User: The target is a hemerythrin superfamily protein from Actinomycetes, or possibly one domain of it.

Target sequence: MARRQEKDVIDLLVEQHEMMRSLFPRVRDAKGAAKRDLFETLVRLLAVHETAEEEVVHPIARREIANGERVVQARRKEEADAKARLTELHDLGVDHPQFDAKLETLADAVDKHSTSEEDIEFPGLREKVSPEDLMKLAGVLESAEAMAPTRPHPATGESATANTLAGPPLALFDRARDRIRDWTRDNT

Starting minibinder, 67 residues: QNPAAAAFYFLMEKKDYPGALRVLFGFGRALDDRDDDDDDDDDDDDDDDDFKQYMEMIRVFADLARQ

Predicted structure:
Amino acid sequence: MARRQEKDVIDLLVEQHEMMRSLFPRVRDAKGAAKRDLFETLVRLLAVHETAEEEVVHPIARREIANGERVVQARRKEEADAKARLTELHDLGVDHPQFDAKLETLADAVDKHSTSEEDIEFPGLREKVSPEDLMKLAGVLESAEAMAPTRPHPATGESATANTLAGPPLALFDRARDRIRDWTRDNT
Amino acid sequence: QNPAAAAFYFLMEKKDYPGALRVLFGFGRALDDRDDDDDDDDDDDDDDDDFKQYMEMIRVFADLARQ
Repeated sequence: MARRQEKDVIDLLVEQHEMMRSLFPRVRDAKGAAKRDLFETLVRLLAVHETAEEEVVHPIARREIANGERVVQARRKEEADAKARLTELHDLGVDHPQFDAKLETLADAVDKHSTSEEDIEFPGLREKVSPEDLMKLAGVLESAEAMAPTRPHPATGESATANTLAGPPLALFDRARDRIRDWTRDNT
Repeated sequence: QNPAAAAFYFLMEKKDYPGALRVLFGFGRALDDRDDDDDDDDDDDDDDDDFKQYMEMIRVFADLARQ
């Protein structure tokens, strides 16, 4: 098996999977402000990771791997479910008695989703996509992480609800995607 | 003439890399999202053209945004 000397997009996505796997137990085991901070970190990582999958990985995998349409459709359903579970956890709050149980359900779903990609999509992409293109995709992913539109803006004032996240990162990302989608439709 | 591609290249020329990245991501999602329901004939090349445009935009972004 040839060993790559620099990280391609698959390597970066696997690193994100491992970061998420390590964060879930850290959120569960933390308390108070630390638990809230770790959960916000998990929310941001998951949002960035799923956006990269939805907008970069899936369009390529759909065309390049065997049964790509069906494989990608399954992953998109898993991603939508994870977003819904994450929103539920955010609204519930880390101190709620049901938070840890629901967090564990999300952790299991994310782990299964990540394992499916590691077993199916990622090997398929490495087989079908050139090493040069995989490296260029890594550059795009790294730029997205550096420019993360999910980064909270400065506080708008003390009346902003500090007990709720300063605007959910997923909502900012969704608005950006909706604007681009509307623009594409209107220019025909 | 693909309007999303035109917007991407315009934003790249302006060095608005966050904006160009958003357009690139929207292009990728649009490849998955809205397909013609009545193009089940022999039009493999049309789908491939949009995909090839997407891959070219990825390559351009990676080359220019590297600094």

What is the site like?

Reply: It is a helical surface mixing charged and nonpolar side chains. All structures and binding effects here are computed, and only experiments could confirm them. Each binder mutant is compared with the parent, the best design so far.

User: Evaluate the effect on affinity of Y to F at position 54.

Reply: The starting design has no reliable placement, so Y54's contacts are unknown. Predicted affinity increases greatly, making this the parent. F54, on binder helix 3, rests against target I60. Dropping the hydroxyl probably suits that nonpolar neighbor.

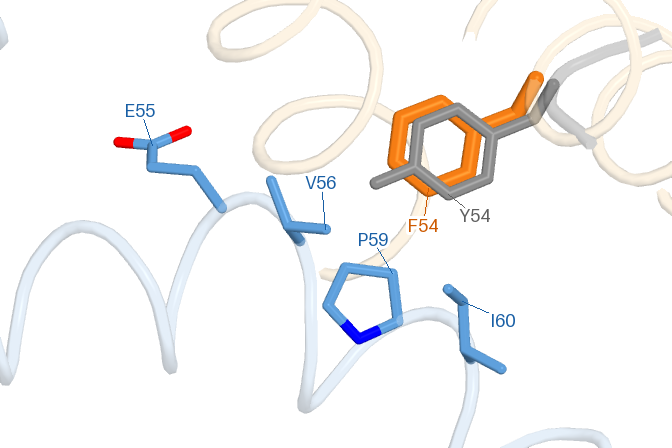
Y to F at position 54, with the old side chain gray, the new orange, and target E55, V56, P59 and I60 blue. Here and below, any dashes link polar atoms that lie close in one sampled model; some don't hold up in repeat predictions, and the text doesn't count them.

User: With D to E at position 33, would the binder hold on more firmly?

Reply: D33, on helix 2, forms a salt bridge with target R76. The predicted hold is about as firm as before, so the parent stays. E33 only grazes R76, and binder D32 loses some contact there, but new packing against target P59 and K136 may compensate.

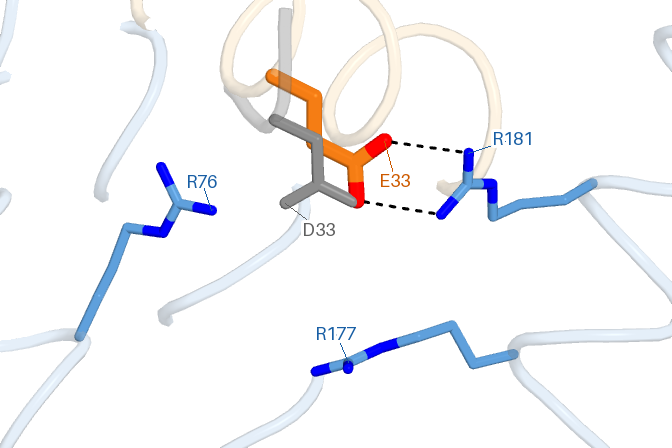
D to E at position 33, with target R76, R177 and R181.

User: Will D to Y at position 32 plus R to K at position 59 bind worse?

Reply: D32 touches target P59 and pairs with R62 and R76; binder R59, on helix 3, pairs with target D133 and touches K136. Predicted binding is about equal, and the parent stays. The pose shifts, K59 keeps both partners, and Y32 lies against target E54, H58, P59, V72 and R76, perhaps trading charge pairing for packing.

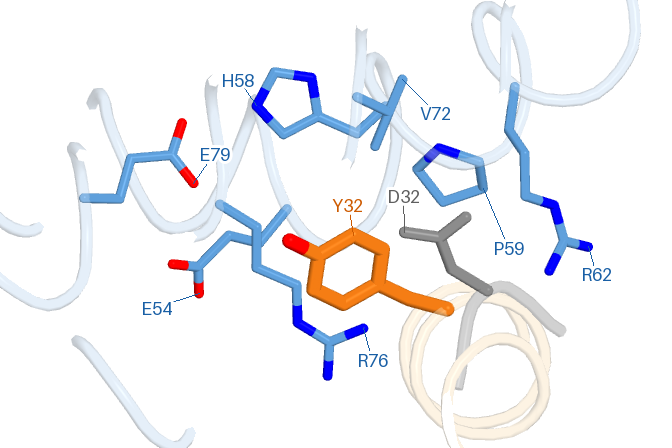
D to Y at position 32, with target H58, P59, R62 and R76.

User: Tell me if G to T at position 28 plus D to S at position 32 compromises binding.

Reply: G28, on helix 2, skims target E55 and P59, while D32 bridges the target arginines. Predicted binding is badly compromised, with no dependable pose. Threonine may crowd the surface, or serine may offer too little to replace aspartate.

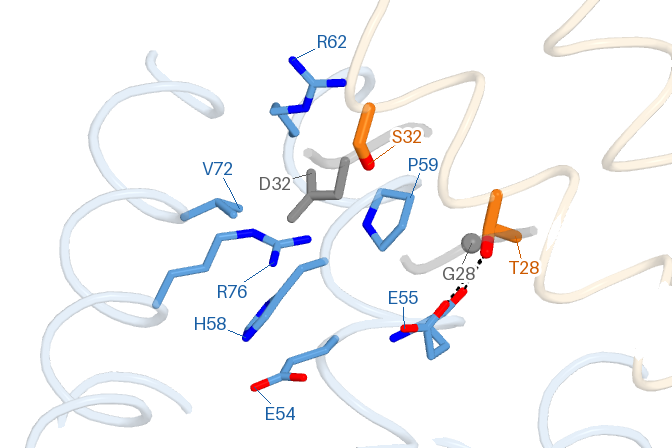
G to T at position 28 and D to S at position 32, with target E55, P59, R62 and R76.

User: Would F to H at position 25 disrupt binding?

Reply: F25, on helix 2, nestles against target T51, E55, V56 and A144. Predicted binding is severely disrupted, and no clear placement emerges. This partly nonpolar patch probably disfavors the more polar ring.

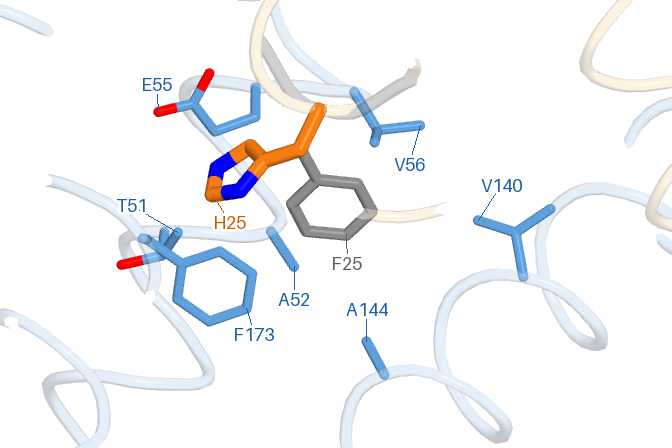
F to H at position 25, overlaid on the parent's pose, with target T51, E55, V56 and A144.

User: Evaluate P to R at position 18 plus F to M at position 25.

Reply: P18, on helix 2, touches target M147, and F25 covers the patch around target V56. Predicted affinity decreases sharply, leaving no trustworthy pose. Arginine may suit M147 poorly, but either change could be responsible.

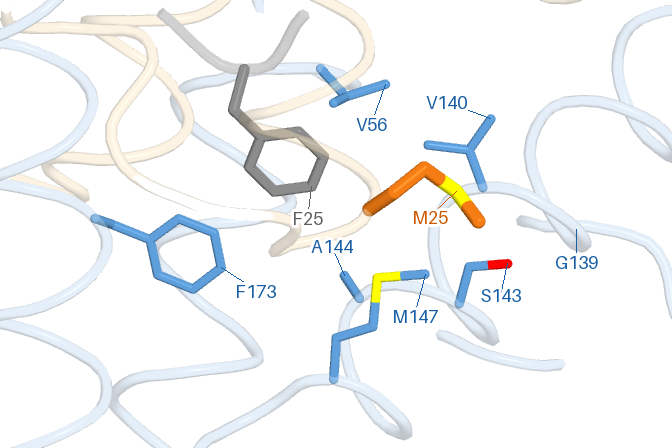
F to M at position 25, overlaid on the parent's pose, with target V56 and A144.

User: Would Y to L at position 17 plus D to Y at position 47 give a firmer hold?

Reply: Y17, on helix 2, brushes target M147; D47, on helix 3, brushes target R63. The predicted hold is far weaker, without a settled pose. Such light contacts don't explain the loss.

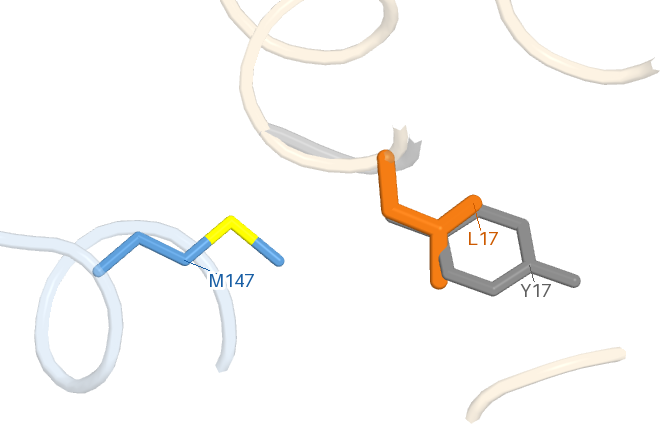
Y to L at position 17, overlaid on the parent's pose, with target M147.

User: Is F to L at position 25 plus D to A at position 35 going to bind worse?

Reply: F25 covers its patch; D35, on helix 2, touches target R62 and pairs with R63. This mutant is predicted to bind better and becomes the parent. L25 touches target E55, A35 still meets R62, and binder F54 gains target P59. That packing may help, though neither change is isolated.

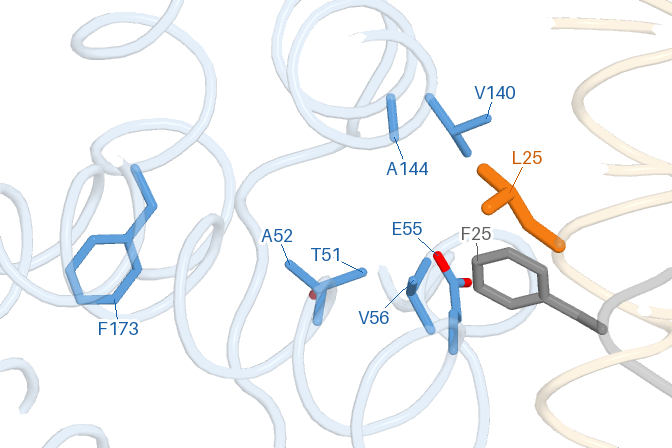
F to L at position 25, with target T51, E55, V56 and A144.

User: Tell me if D to W at position 33 plus D to N at position 36 compromises binding.

Reply: These helix 2 aspartates pair with target R76 and R62, respectively. Predicted binding is heavily compromised. W33 hardly reaches R76, and N36 has no lasting contact. Removing two negative charges beside arginines is a plausible cause.

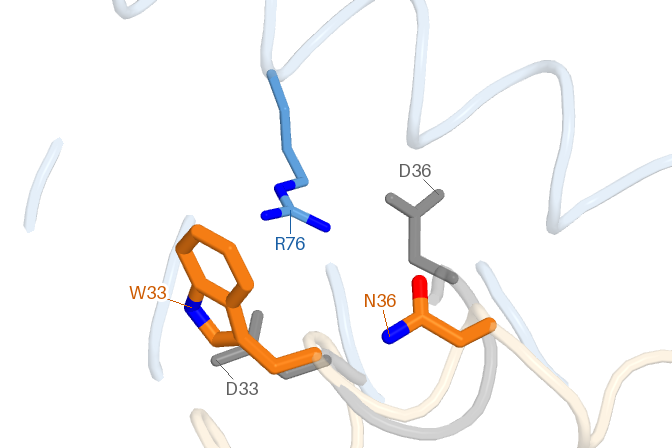
D to W at position 33 and D to N at position 36, with target R76 and the parent overlaid on the new pose.

User: Would L to M at position 25 plus D to Q at position 32 disrupt binding?

Reply: L25 touches target E55; D32 meets target H58 and P59 and pairs with R62 and R76. Predicted binding is enhanced, so both changes carry forward. In a shifted pose, M25 reaches target E55, V56 and A144, while Q32 touches H58, P59 and R76 and hydrogen-bonds to R62. Fuller packing may outweigh lost salt bridges, including those from binder D33 to R76 and D36 to R62.

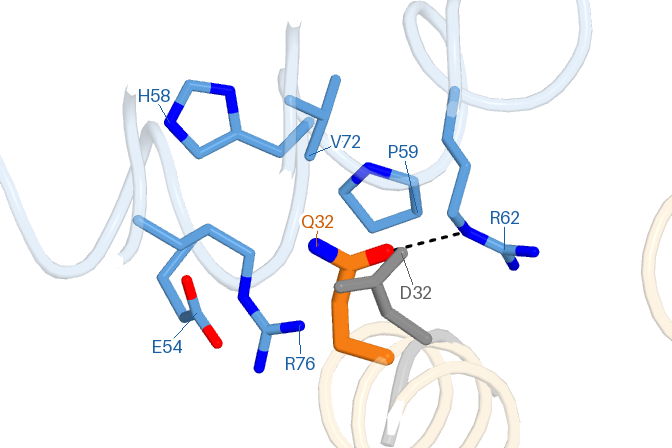
D to Q at position 32, with target H58, P59, R62 and R76 and the parent overlaid on the new pose.

User: Evaluate A to R at position 7.

Reply: A7, on helix 1, has no consistent target contact. Predicted affinity falls steeply, and the placement becomes uncertain. Contacts don't explain this, though a bulky, charged residue might disturb the binder's fold.

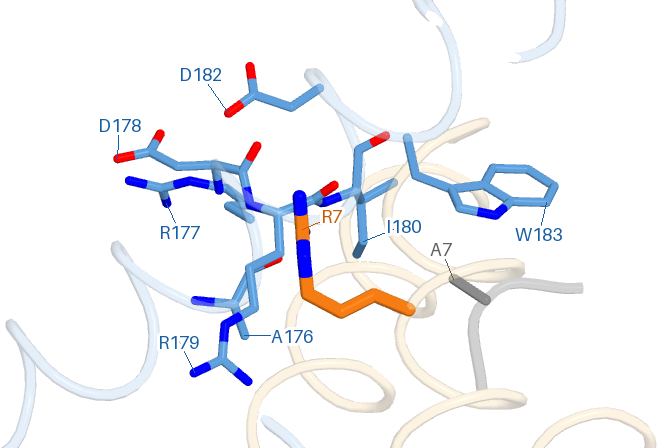
A to R at position 7, overlaid on the parent's pose, with target R177, R179 and I180.

User: Would D to P at position 38 plus D to E at position 45 tighten the hold?

Reply: Neither D38, in a loop, nor D45, on helix 3, steadily touches the target. The predicted hold is about the same, so the parent stays. Neither replacement engages the target, which is probably why.

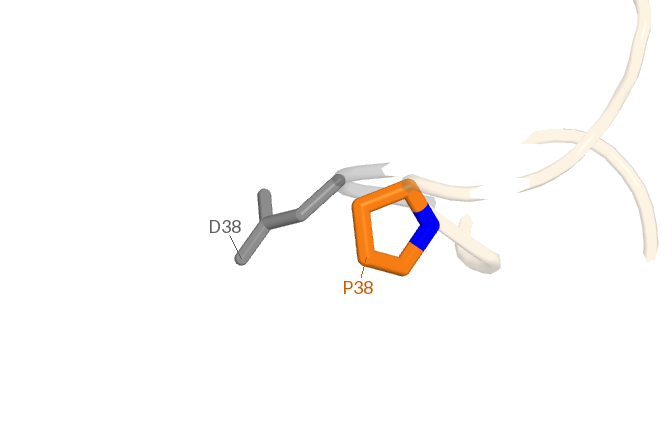
D to P at position 38, with no target residue close enough to draw.

User: Will D to T at position 43 plus A to V at position 65 bind worse?

Reply: Loop residue D43 and helix 3's A65 lack regular target contacts. Predicted binding is about equal, and the parent remains. T43 stays clear and V65 just grazes target S143, apparently adding little.

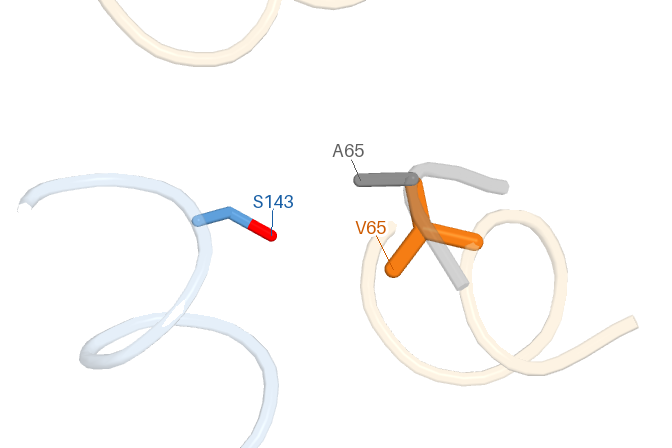
A to V at position 65, with target S143.

User: Tell me if L to V at position 21 plus R to K at position 22 compromises binding.

Reply: On helix 2, L21 presses against target S143, A144 and M147, and R22 sits near the like-charged target R179. Predicted binding suffers greatly. V21 loses S143, and K22 has no steady partner. Valine may be too short, although lysine could contribute.

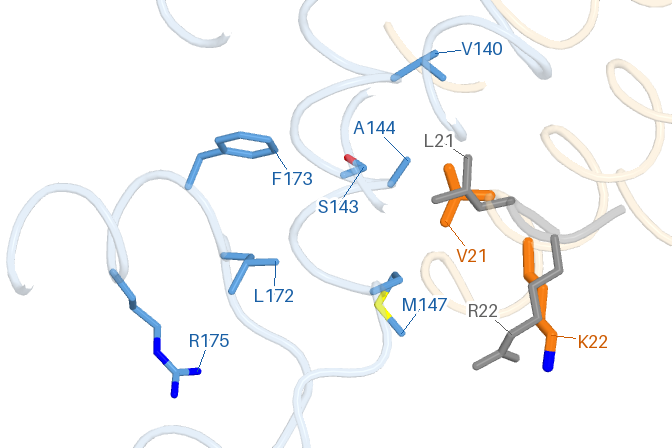
L to V at position 21 and R to K at position 22, with target S143, A144 and M147.

User: Would M to F at position 25 plus A to V at position 65 disrupt binding?

Reply: M25 touches target E55, V56 and A144; A65 has no regular partner. Predicted binding looks undisturbed, and the parent stays. F25 keeps those contacts and adds target T51, while V65 brushes S143. Both large nonpolar residues seem to fit position 25.

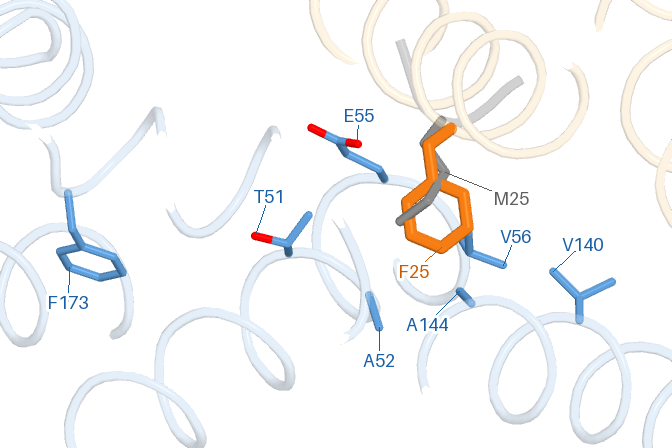
M to F at position 25, with target T51, E55, V56 and A144.

User: Evaluate M to K at position 25 plus R to Q at position 34.

Reply: M25 occupies that same patch; R34, also on helix 2, makes no sustained target contact. Predicted affinity drops greatly, with no credible pose. Burying lysine's charge is probably costly despite nearby target E55, but the changes aren't separated.

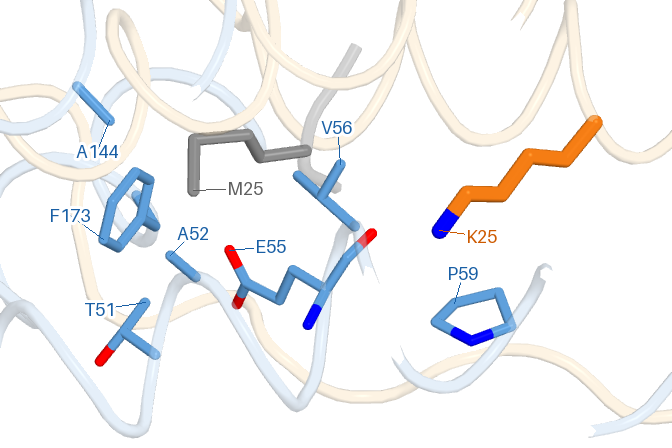
M to K at position 25, overlaid on the parent's pose, with target E55, V56 and A144.

User: With L to M at position 31 and F to M at position 61, would the hold be firmer?

Reply: L31, on helix 2, skims target P59 and R62; F61, on helix 3, leans on target V140 and S143. The predicted hold is much weaker, with no reliable placement. Flexible methionines may support the interface or fold less well.

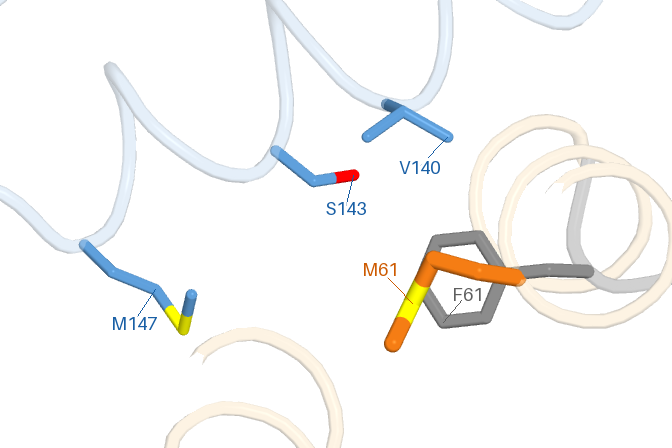
F to M at position 61, with target V140, S143 and M147.

User: Which design is best overall?

Reply: The one carrying M25, Q32, A35 and F54. It has a confidently modelled interface and is predicted to bind far better than the start.

Its sequence: QNPAAAAFYFLMEKKDYPGALRVLMGFGRALQDRADDDDDDDDDDDDDDDFKQFMEMIRVFADLARQ

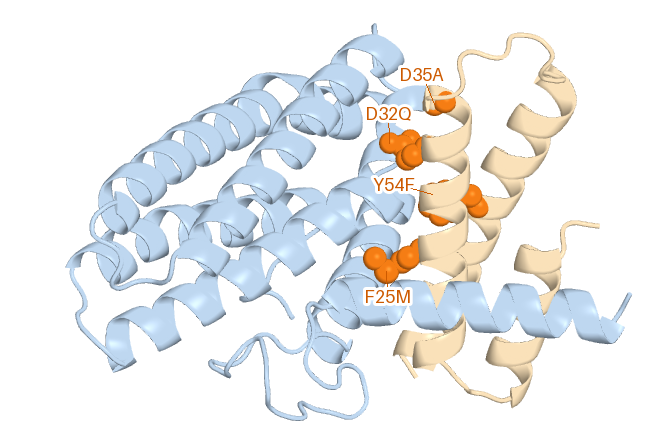
The final complex, with the target pale blue, the binder pale orange, and side chains that differ from the start as orange spheres.

User: What does this target want from a binder?

Reply: The predictions favor a nonpolar center supplied by two helices. Binder position 54 prefers phenylalanine to tyrosine against target P59 and I60. Position 25 accepts methionine, phenylalanine or leucine near target E55 and V56, although methionine fares badly alongside arginine at position 18. Binder P18, L21, L24, I58 and F61 cover the target helix from L137 to M147.

Around that center, they favor complementary polar groups: binder Q32 hydrogen-bonds to target R62, while binder R29, D36, D48, R59 and D63 pair with target E55, R76, R63, D133 and K136, respectively.

They disfavor histidine at position 25 and arginine at position 7. Less certainly, because these changes come in pairs, they argue against lysine at 25, shortening L21, enlarging G28, replacing F61, or removing the charges at 33 and 36 together.